# Antibody variants against Dmd

The target was Dmd, with the sequence: MKTKKEIKEQRKELKDSATSVSLVKKGDKRIASPSRICSLCGQQLSGMNYTKGKALSKVNHFHLQYSKYIYFDICADINNCYKNLRKRGEMD

The starting antibody Fv, numbered sequentially along each chain, was: VH: QVQLVQSGAEVKKPGASVKVSCKASGYTFTLSIINWMRQAPGQGLEWMGWIVPLTESPTYADKFQGRVTFTLDTSISTAYMELSRLRSDDTAVYYCARSDLRFPLLDYWGQGTLVTVSS VL: DVVMTQSPLSLPVTLGQPASISCRSSQSLVNSNGKNMLHWYLQKPGQSPQLLIYLASNRFSGVPDRFSGSGSGTDFTLKISRVEAEDVGVYYCMQAYEPPFTFGQGTKLEIK

The two are predicted to dock like this:
């Protein structure tokens, strides 16, 4: 069972240690993957763009790049992480 | 002080399985990658694969695909490597090592676990 | 798979003299950021490997400045300016360019 403090600290550490942090806004069509999921809460962050058959951001998120092989995505709004974790029974 | 402490030596018969543990301390477990290597007696080092603790996503070198499984218990900062259908040429020292998320270097290593496979 | 070839495989050296170890890869190890994805490790007798040099030329923390790395692309060199007794062991290069990450065969450094 996770606390708000633990989630806040984990998000900060992930962002601070990343090589780059990009804010990807809802509706952004310049993303590579239609299958982005928040690494902390499981929120689906992207999907397919009907018009172009390309990826589309569905939720504001941070794209955290560490290396060629390692990247994570997390919800931009921490309250979305809290809501989703509570719904799953993983947070107080 | 980063430390990786592995489980003790094991003796196994051909066809059995072995599970080696690797307990990490001195750093945030989910902010790194755990790699597994082995070294047969008198031989060089061989990378077996890695697992990303934050996502619990393993990657296996093709040679070991189908025989090796990497797992985690993040509540105790511990990684596990299980190798099945053991053969005599699986006799080796097995190492865990962590790498930084940013680039795959093996900056801290466990002490090694000797696995001996003999009939 | 990227093949890593070290030479020599055996390196007897007189105390206080320089030593040089070569590592060659079957393809370029330069990544999209221009970094050479090549690391050097030392395995002292009876010990786990320890990191010496990362990204071809950077000394890891605590590594004496008598160790240096150079090279680019496919050809890399580890040099020890003055060999000491504690430098005995097997030296490995490792490519970190693409999985599966692969090691050279090792160079055994001995005092003669």
């Amino acid at each position: 069972m996770k606390t708000k403090k633990e989630i806040k600290e984990q998000r900060k550490e992930l962002k601070d240690s990343a090589t780059s942090v990009s804010l990807v806004k809802k509706g952004d069509k310049r993303i590579a993957s239609p299958s982005r999921i928040c690494s902390l809460c499981g929120q689906q962050l992207s999907g397919m763009n009907y018009t172009k058959g390309k990826a589309l951001s569905k939720v504001n998120h941070f794209h955290l790049q560490y290396s060629k092989y390692i990247y994570f995505d997390i919800c931009a709004d921490i309250n979305n992480c809290y809501k989703n974790l509570r719904k799953r029974g993983e947070m107080d | 002080q980063v430390q990786l402490v592995q489980s003790g030596a094991e003796v196994k018969k051909p066809g059995a399985s072995v599970k080696v543990s690797c307990k990490a301390s001195g750093y945030t477990f989910t902010l790194s990658i755990i790699n597994w290597m082995r070294q047969a007696p008198g031989q060089g080092l061989e990378w077996m694969g890695w697992i990303v603790p934050l996502t619990e996503s393993p990657t296996y070198a093709d040679k070991f695909q189908g025989r090796v499984t990497f797992t985690l218990d993040t509540s105790i900062s511990t990684a596990y490597m299980e190798l099945s259908r053991l053969r005599s040429d699986d006799t080796a020292v097995y190492y865990c090592a962590r790498s930084d998320l940013r680039f795959p270097l093996l900056d801290y290593w466990g002490q090694g676990t000797l696995v001996t496979v003999s009939s | 798979d990227v093949v890593m070839t070290q030479s020599p495989l055996s390196l007897p050296v007189t105390l206080g003299q320089p030593a040089s170890i070569s590592c060659r890869s079957s393809q370029s190890l330069v990544n999209s950021n221009g970094k050479n994805m090549l690391h050097w490790y030392l395995q002292k007798p009876g010990q786990s490997p320890q990191l010496l040099i990362y990204l071809a030329s950077n000394r890891f923390s605590g590594v004496p400045d008598r160790f240096s790395g150079s090279g680019s692309g496919t050809d890399f060199t580890l040099k020890i300016s003055r060999v000491e007794a504690e430098d005995v062991g097997v030296y490995y290069c490792m490519q970190a360019y693409e999985p599966p990450f692969t090691f050279g065969q090792g160079t055994k450094l001995e005092i003669k």

Every structure and every effect on binding reported here came from computation rather than experiment.

## Step 1: light E98W

Light E98W left the predicted hold on the target far looser than that of the starting design, which remained the running best. Light E98, in CDR-L3, had only grazed target Y69, and with tryptophan there the complex could not be modelled reliably. So slight a contact did not explain the loss, although a bulky ring may have been hard to accommodate in place of a flexible, charged side chain.

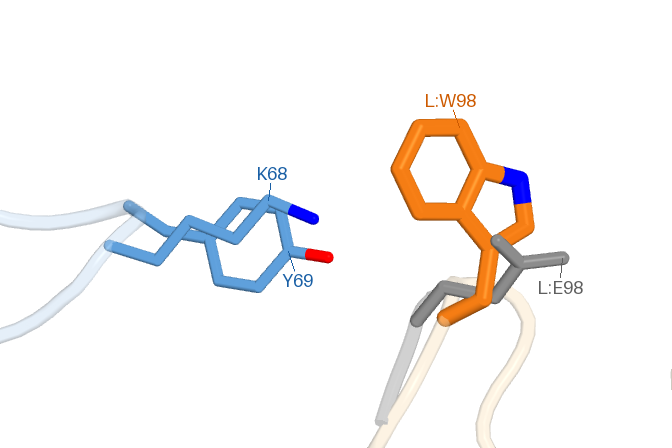
Light E98W laid onto the earlier pose, with the old side chain gray, the new one orange, and target K68 and Y69 blue. Throughout, dashed lines are the polar contacts of just the one model drawn; the text counts only contacts that most of the models share.

## Step 2: heavy L101F

Tighter binding was computed for heavy L101F, and the change was carried forward. In CDR-H3, leucine had rested against target Y66, I70 and F72, and phenylalanine kept those partners. The position's backbone hydrogen bond to target S67 disappeared, while heavy T30 gained a hydrogen bond to target Q10. The larger, flat ring probably filled this mostly aromatic patch more completely.

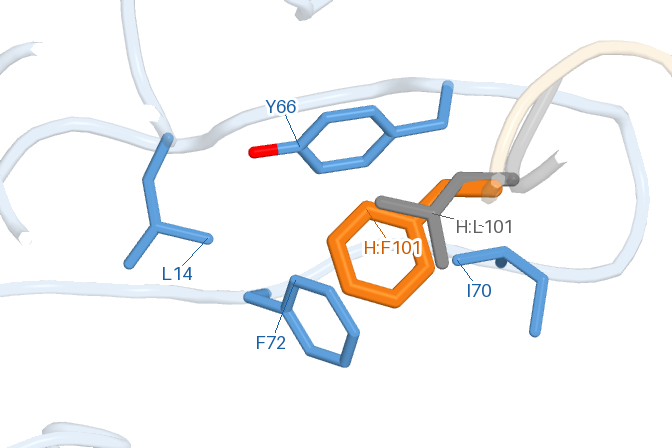
Heavy L101F with target L14, Y66, I70 and F72.

## Step 3: light E98K

Had light E98K been adopted, it would have roughly matched the running best in predicted binding. Glutamate now lay against target Y69, and lysine did the same. Since reversing the charge made little difference, its sign seemed unimportant here, and glutamate stayed.

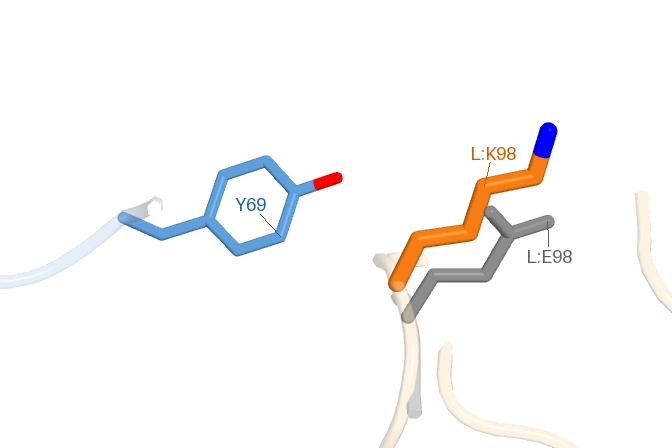
Light E98K beside target Y69.

## Step 4: light E98M

The predicted outcome for light E98M, against the running best, was a large loss. Glutamate had leaned on target Y69, whereas the methionine variant could not be placed on the target with any certainty. Methionine is about as long and flexible as lysine, so bulk alone was an unlikely cause. Together with tryptophan, it suggested that the position needed a charged, or at least polar, side chain.

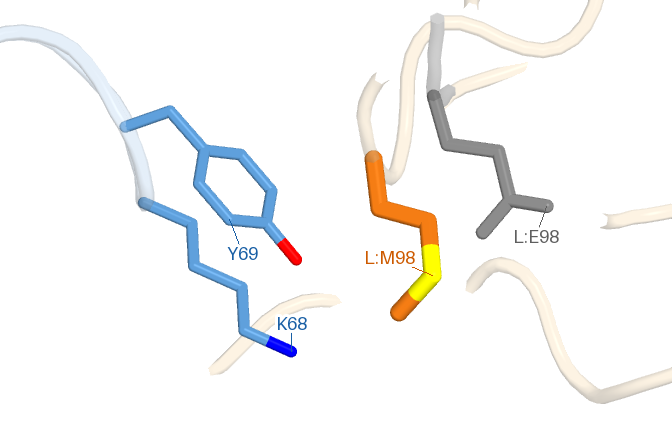
Light E98M with target K68 and Y69.

## Step 5: heavy L54Q

Heavy L54Q left the modelled grip much looser than that of the running best. This CDR-H2 leucine had nestled against target L14, S39 and F72, linking a helix, a loop and a strand. No dependable arrangement emerged for glutamine. Its amide, which needs water or hydrogen-bonding partners, was probably ill suited to such a largely nonpolar site.

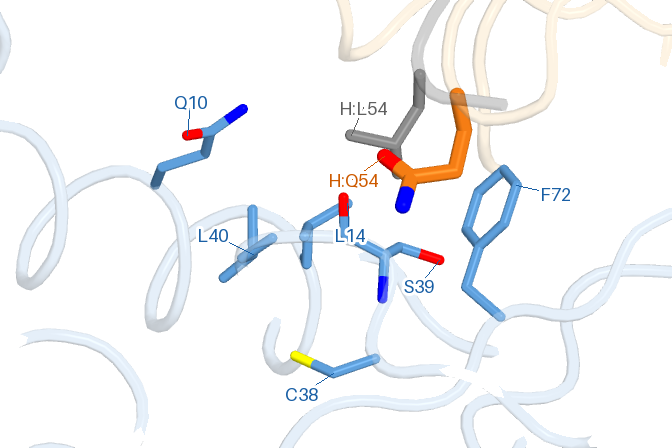
Heavy L54Q laid onto the earlier pose, near target L14, S39, L40 and F72.

## Step 6: heavy F101W

Computation gave heavy F101W far weaker binding than the running best. Phenylalanine had fitted against target Y66, I70 and F72, but the tryptophan complex was too uncertain for contacts to be read. The gain from leucine to phenylalanine thus did not extend to a double ring, which suggested a limit on size or shape.

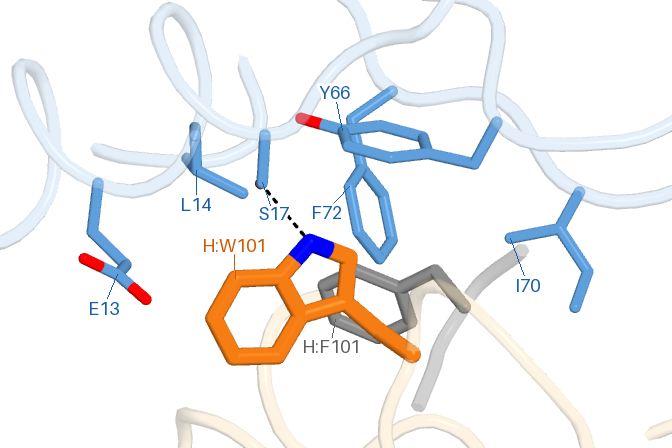
Heavy F101W among target E13, L14, S17, Y66, I70 and F72.

## Step 7: heavy L54Y

Had heavy L54Y gone ahead, the running best would have been by far the better predicted binder. Leucine had touched target L14, S39 and F72, while tyrosine yielded no trustworthy model of the complex. An aromatic ring had helped at heavy 101, but here a long, rigid ring with a hydroxyl may not have fitted where the branched leucine did.

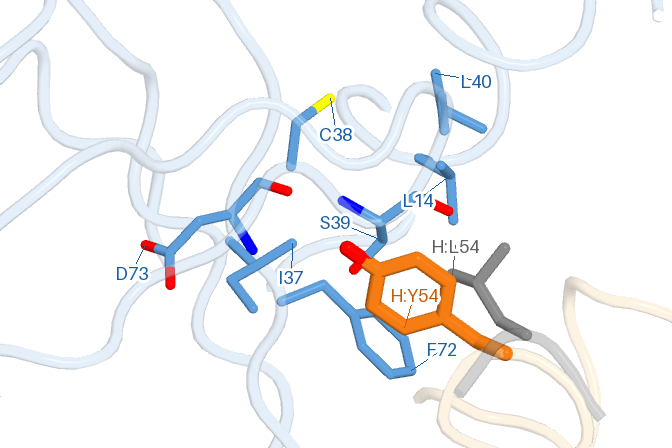
Heavy L54Y laid onto the earlier pose, near target L14, S39, F72 and D73.

## Step 8: light P99L

For light P99L the predicted outcome was a gain, and this variant became the running best. Proline, in CDR-L3, had sat against target Y69. Leucine preserved that contact and added a backbone hydrogen bond to the same residue. Elsewhere, heavy W50 regained contact with target Y69, heavy F101 recovered the backbone hydrogen bond to target S67, and light Y97 formed one to target K68. Proline lacks an amide hydrogen and restricts the main chain, so replacing it plausibly supplied a donor and let the loop settle.

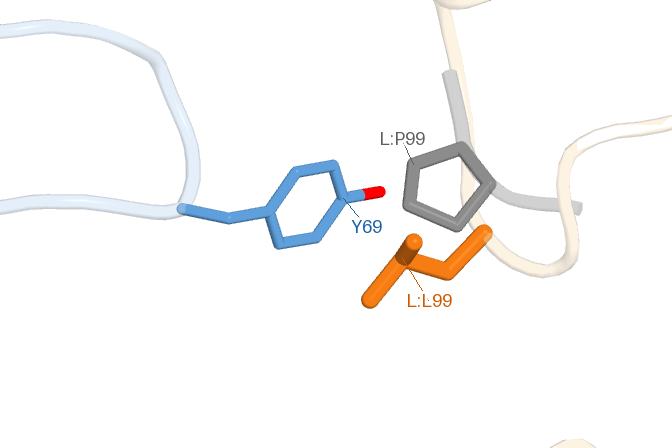
Light P99L beside target Y69.

## Step 9: heavy L54S

Heavy L54S greatly loosened the predicted hold relative to the running best. In place of leucine's contacts with target L14, S39 and F72, there was no reliable binding geometry to inspect. Serine was presumably too short and polar to span those residues. With glutamine and tyrosine also faring badly, the site appeared to need both the size and the nonpolar character of leucine.

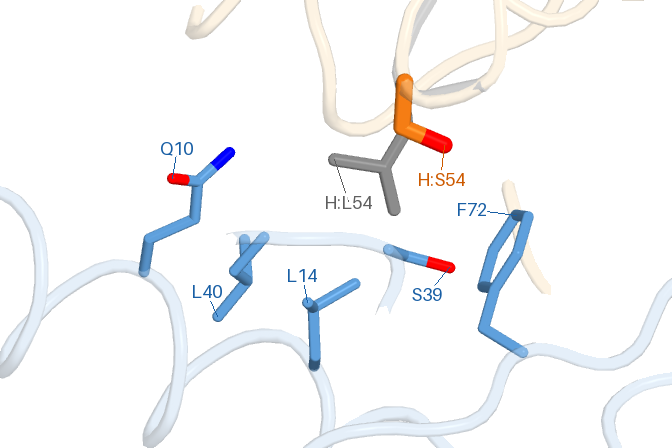
Heavy L54S laid onto the earlier pose, near target Q10, L14, S39, L40 and F72.

## Step 10: heavy P104L

Stronger binding was computed for heavy P104L, which joined the running best. Proline at this CDR-H3 position had made no lasting contact with the target, and leucine only brushed target S67 and I70. Such marginal contacts hardly accounted for the gain. Removing the proline ring may have eased the loop that also carried heavy F101.

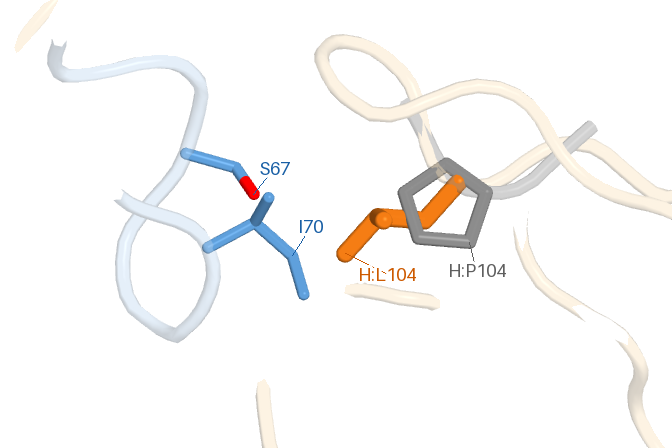
Heavy P104L with target S67 and I70.

## Step 11: heavy L104K

Had heavy L104K been adopted, predicted binding would have fallen below that of the running best. Lysine replaced leucine's faint contacts with target S67 and I70 by a hydrogen bond to S67. Light E98 gained a salt bridge with target K68, while light Y97 lost its backbone hydrogen bond to that residue. The new polar contacts may not have repaid the cost of drawing a charge partly out of water near target I70.

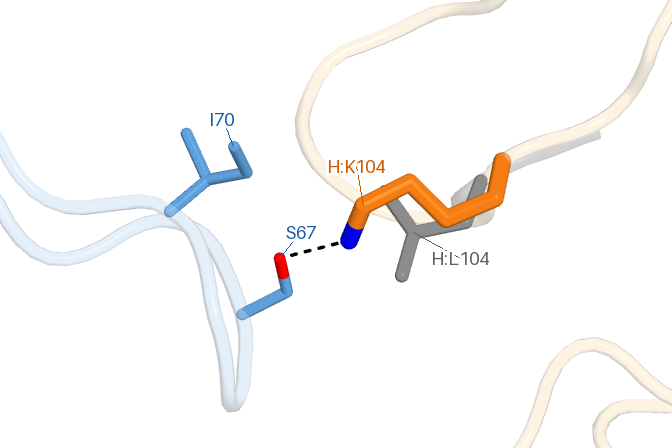
Heavy L104K with target S67 and I70.

## Step 12: light Y97E

The predicted outcome for light Y97E was a wash, so the running best stood. Tyrosine, in CDR-L3, had made a backbone hydrogen bond to target K68, whereas glutamate merely skimmed target K68 and Y69. Its neighbour, light E98, gained a salt bridge with the former and a hydrogen bond to the latter, which may have offset the lost bond.

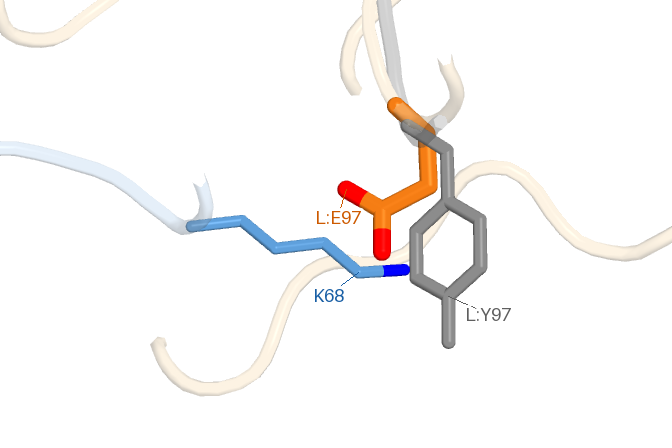
Light Y97E beside target K68.

## Step 13: heavy L104I

Heavy L104I left the modelled hold about as it was and was not retained. Isoleucine gave up leucine's glancing contacts with target S67 and I70, and light E98 formed a salt bridge with target K68. Direct contact from heavy 104 therefore seemed dispensable. A preference for a nonpolar residue without proline's backbone constraint was consistent with every variant there.

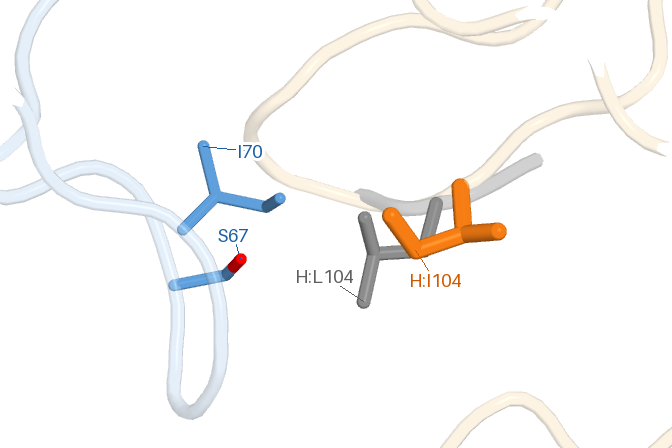
Heavy L104I with target S67 and I70.

## Step 14: light Y97F

Essentially unaltered binding was computed for light Y97F, and the running best kept tyrosine. Both residues made the backbone hydrogen bond to target K68. The hydroxyl apparently contributed little, as would be expected of an interaction made through the main chain.

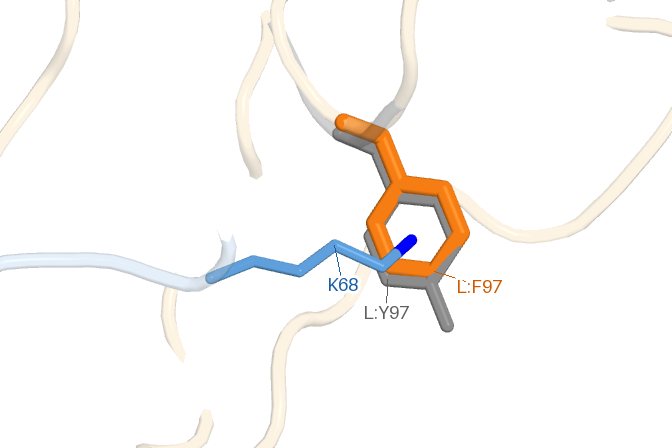
Light Y97F beside target K68.

## Step 15: heavy I33V

Had heavy I33V gone ahead, it would have about equalled the running best as a predicted binder. Isoleucine, in CDR-H1, had pressed against target I70, which the shorter valine scarcely reached. That contact seemed a minor one, perhaps because heavy W50 and F101 also covered target I70. Isoleucine stayed.

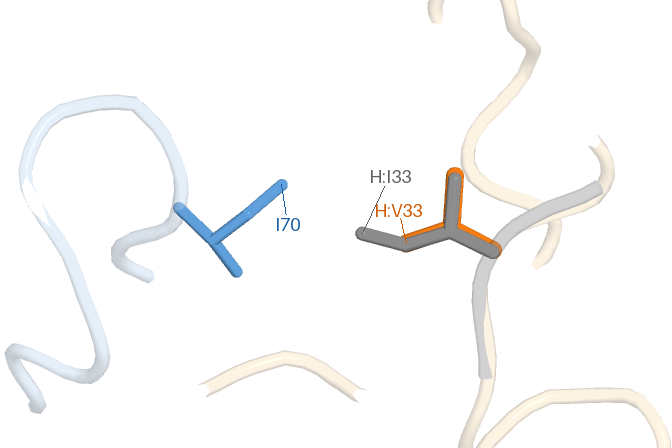
Heavy I33V beside target I70.

## Step 16: light L99V

Against the running best, light L99V brought neither a predicted gain nor a loss, and leucine was kept. Valine preserved both the packing against target Y69 and the backbone hydrogen bond to it. This supported the inference that the earlier gain owed more to replacing proline than to leucine's particular shape.

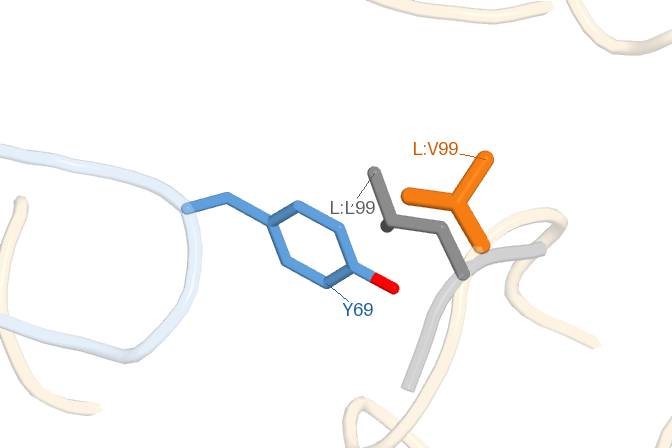
Light L99V beside target Y69.

## The final design and what the predictions favored

The best design overall combined heavy L101F/P104L with light P99L. It was predicted to bind far better than the start, and its interface was modelled with confidence.

Its sequence was: VH: QVQLVQSGAEVKKPGASVKVSCKASGYTFTLSIINWMRQAPGQGLEWMGWIVPLTESPTYADKFQGRVTFTLDTSISTAYMELSRLRSDDTAVYYCARSDFRFLLLDYWGQGTLVTVSS VL: DVVMTQSPLSLPVTLGQPASISCRSSQSLVNSNGKNMLHWYLQKPGQSPQLLIYLASNRFSGVPDRFSGSGSGTDFTLKISRVEAEDVGVYYCMQAYELPFTFGQGTKLEIK

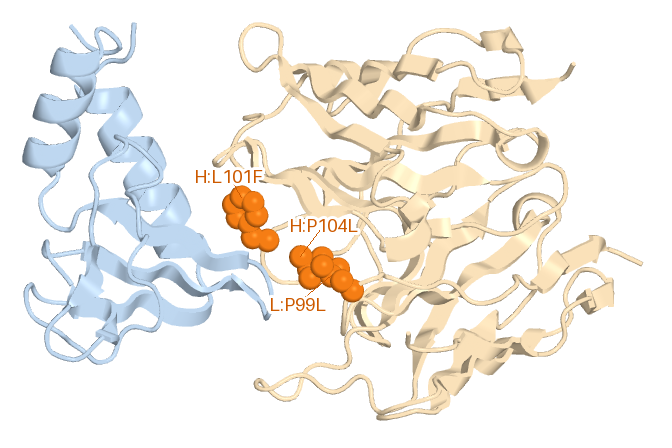
The whole final complex, with the target pale blue, the binder pale orange, and the side chains that differ from the start as orange spheres.

The predictions favored well-fitted nonpolar side chains over target Y66, I70 and F72 and the nearby helix residue L14. At heavy 101, phenylalanine outdid leucine and far outdid tryptophan. Heavy 54 needed leucine rather than glutamine, serine or tyrosine. Heavy L31, W50, V52, T55 and R102 added packing and heavy T30 a hydrogen bond, although none of these was varied. Heavy 33 accepted either isoleucine or valine.

Along target S67, K68 and Y69, the favored design made backbone hydrogen bonds from heavy 101, light 97 and light 99, respectively. Branched aliphatic residues were preferred to proline at light 99 and heavy 104. Light 97 tolerated tyrosine, phenylalanine or glutamate, and light 98 tolerated either charge. The predictions argued against methionine or tryptophan at light 98, lysine at heavy 104, an oversized ring at heavy 101, and polar or bulky replacements at heavy 54.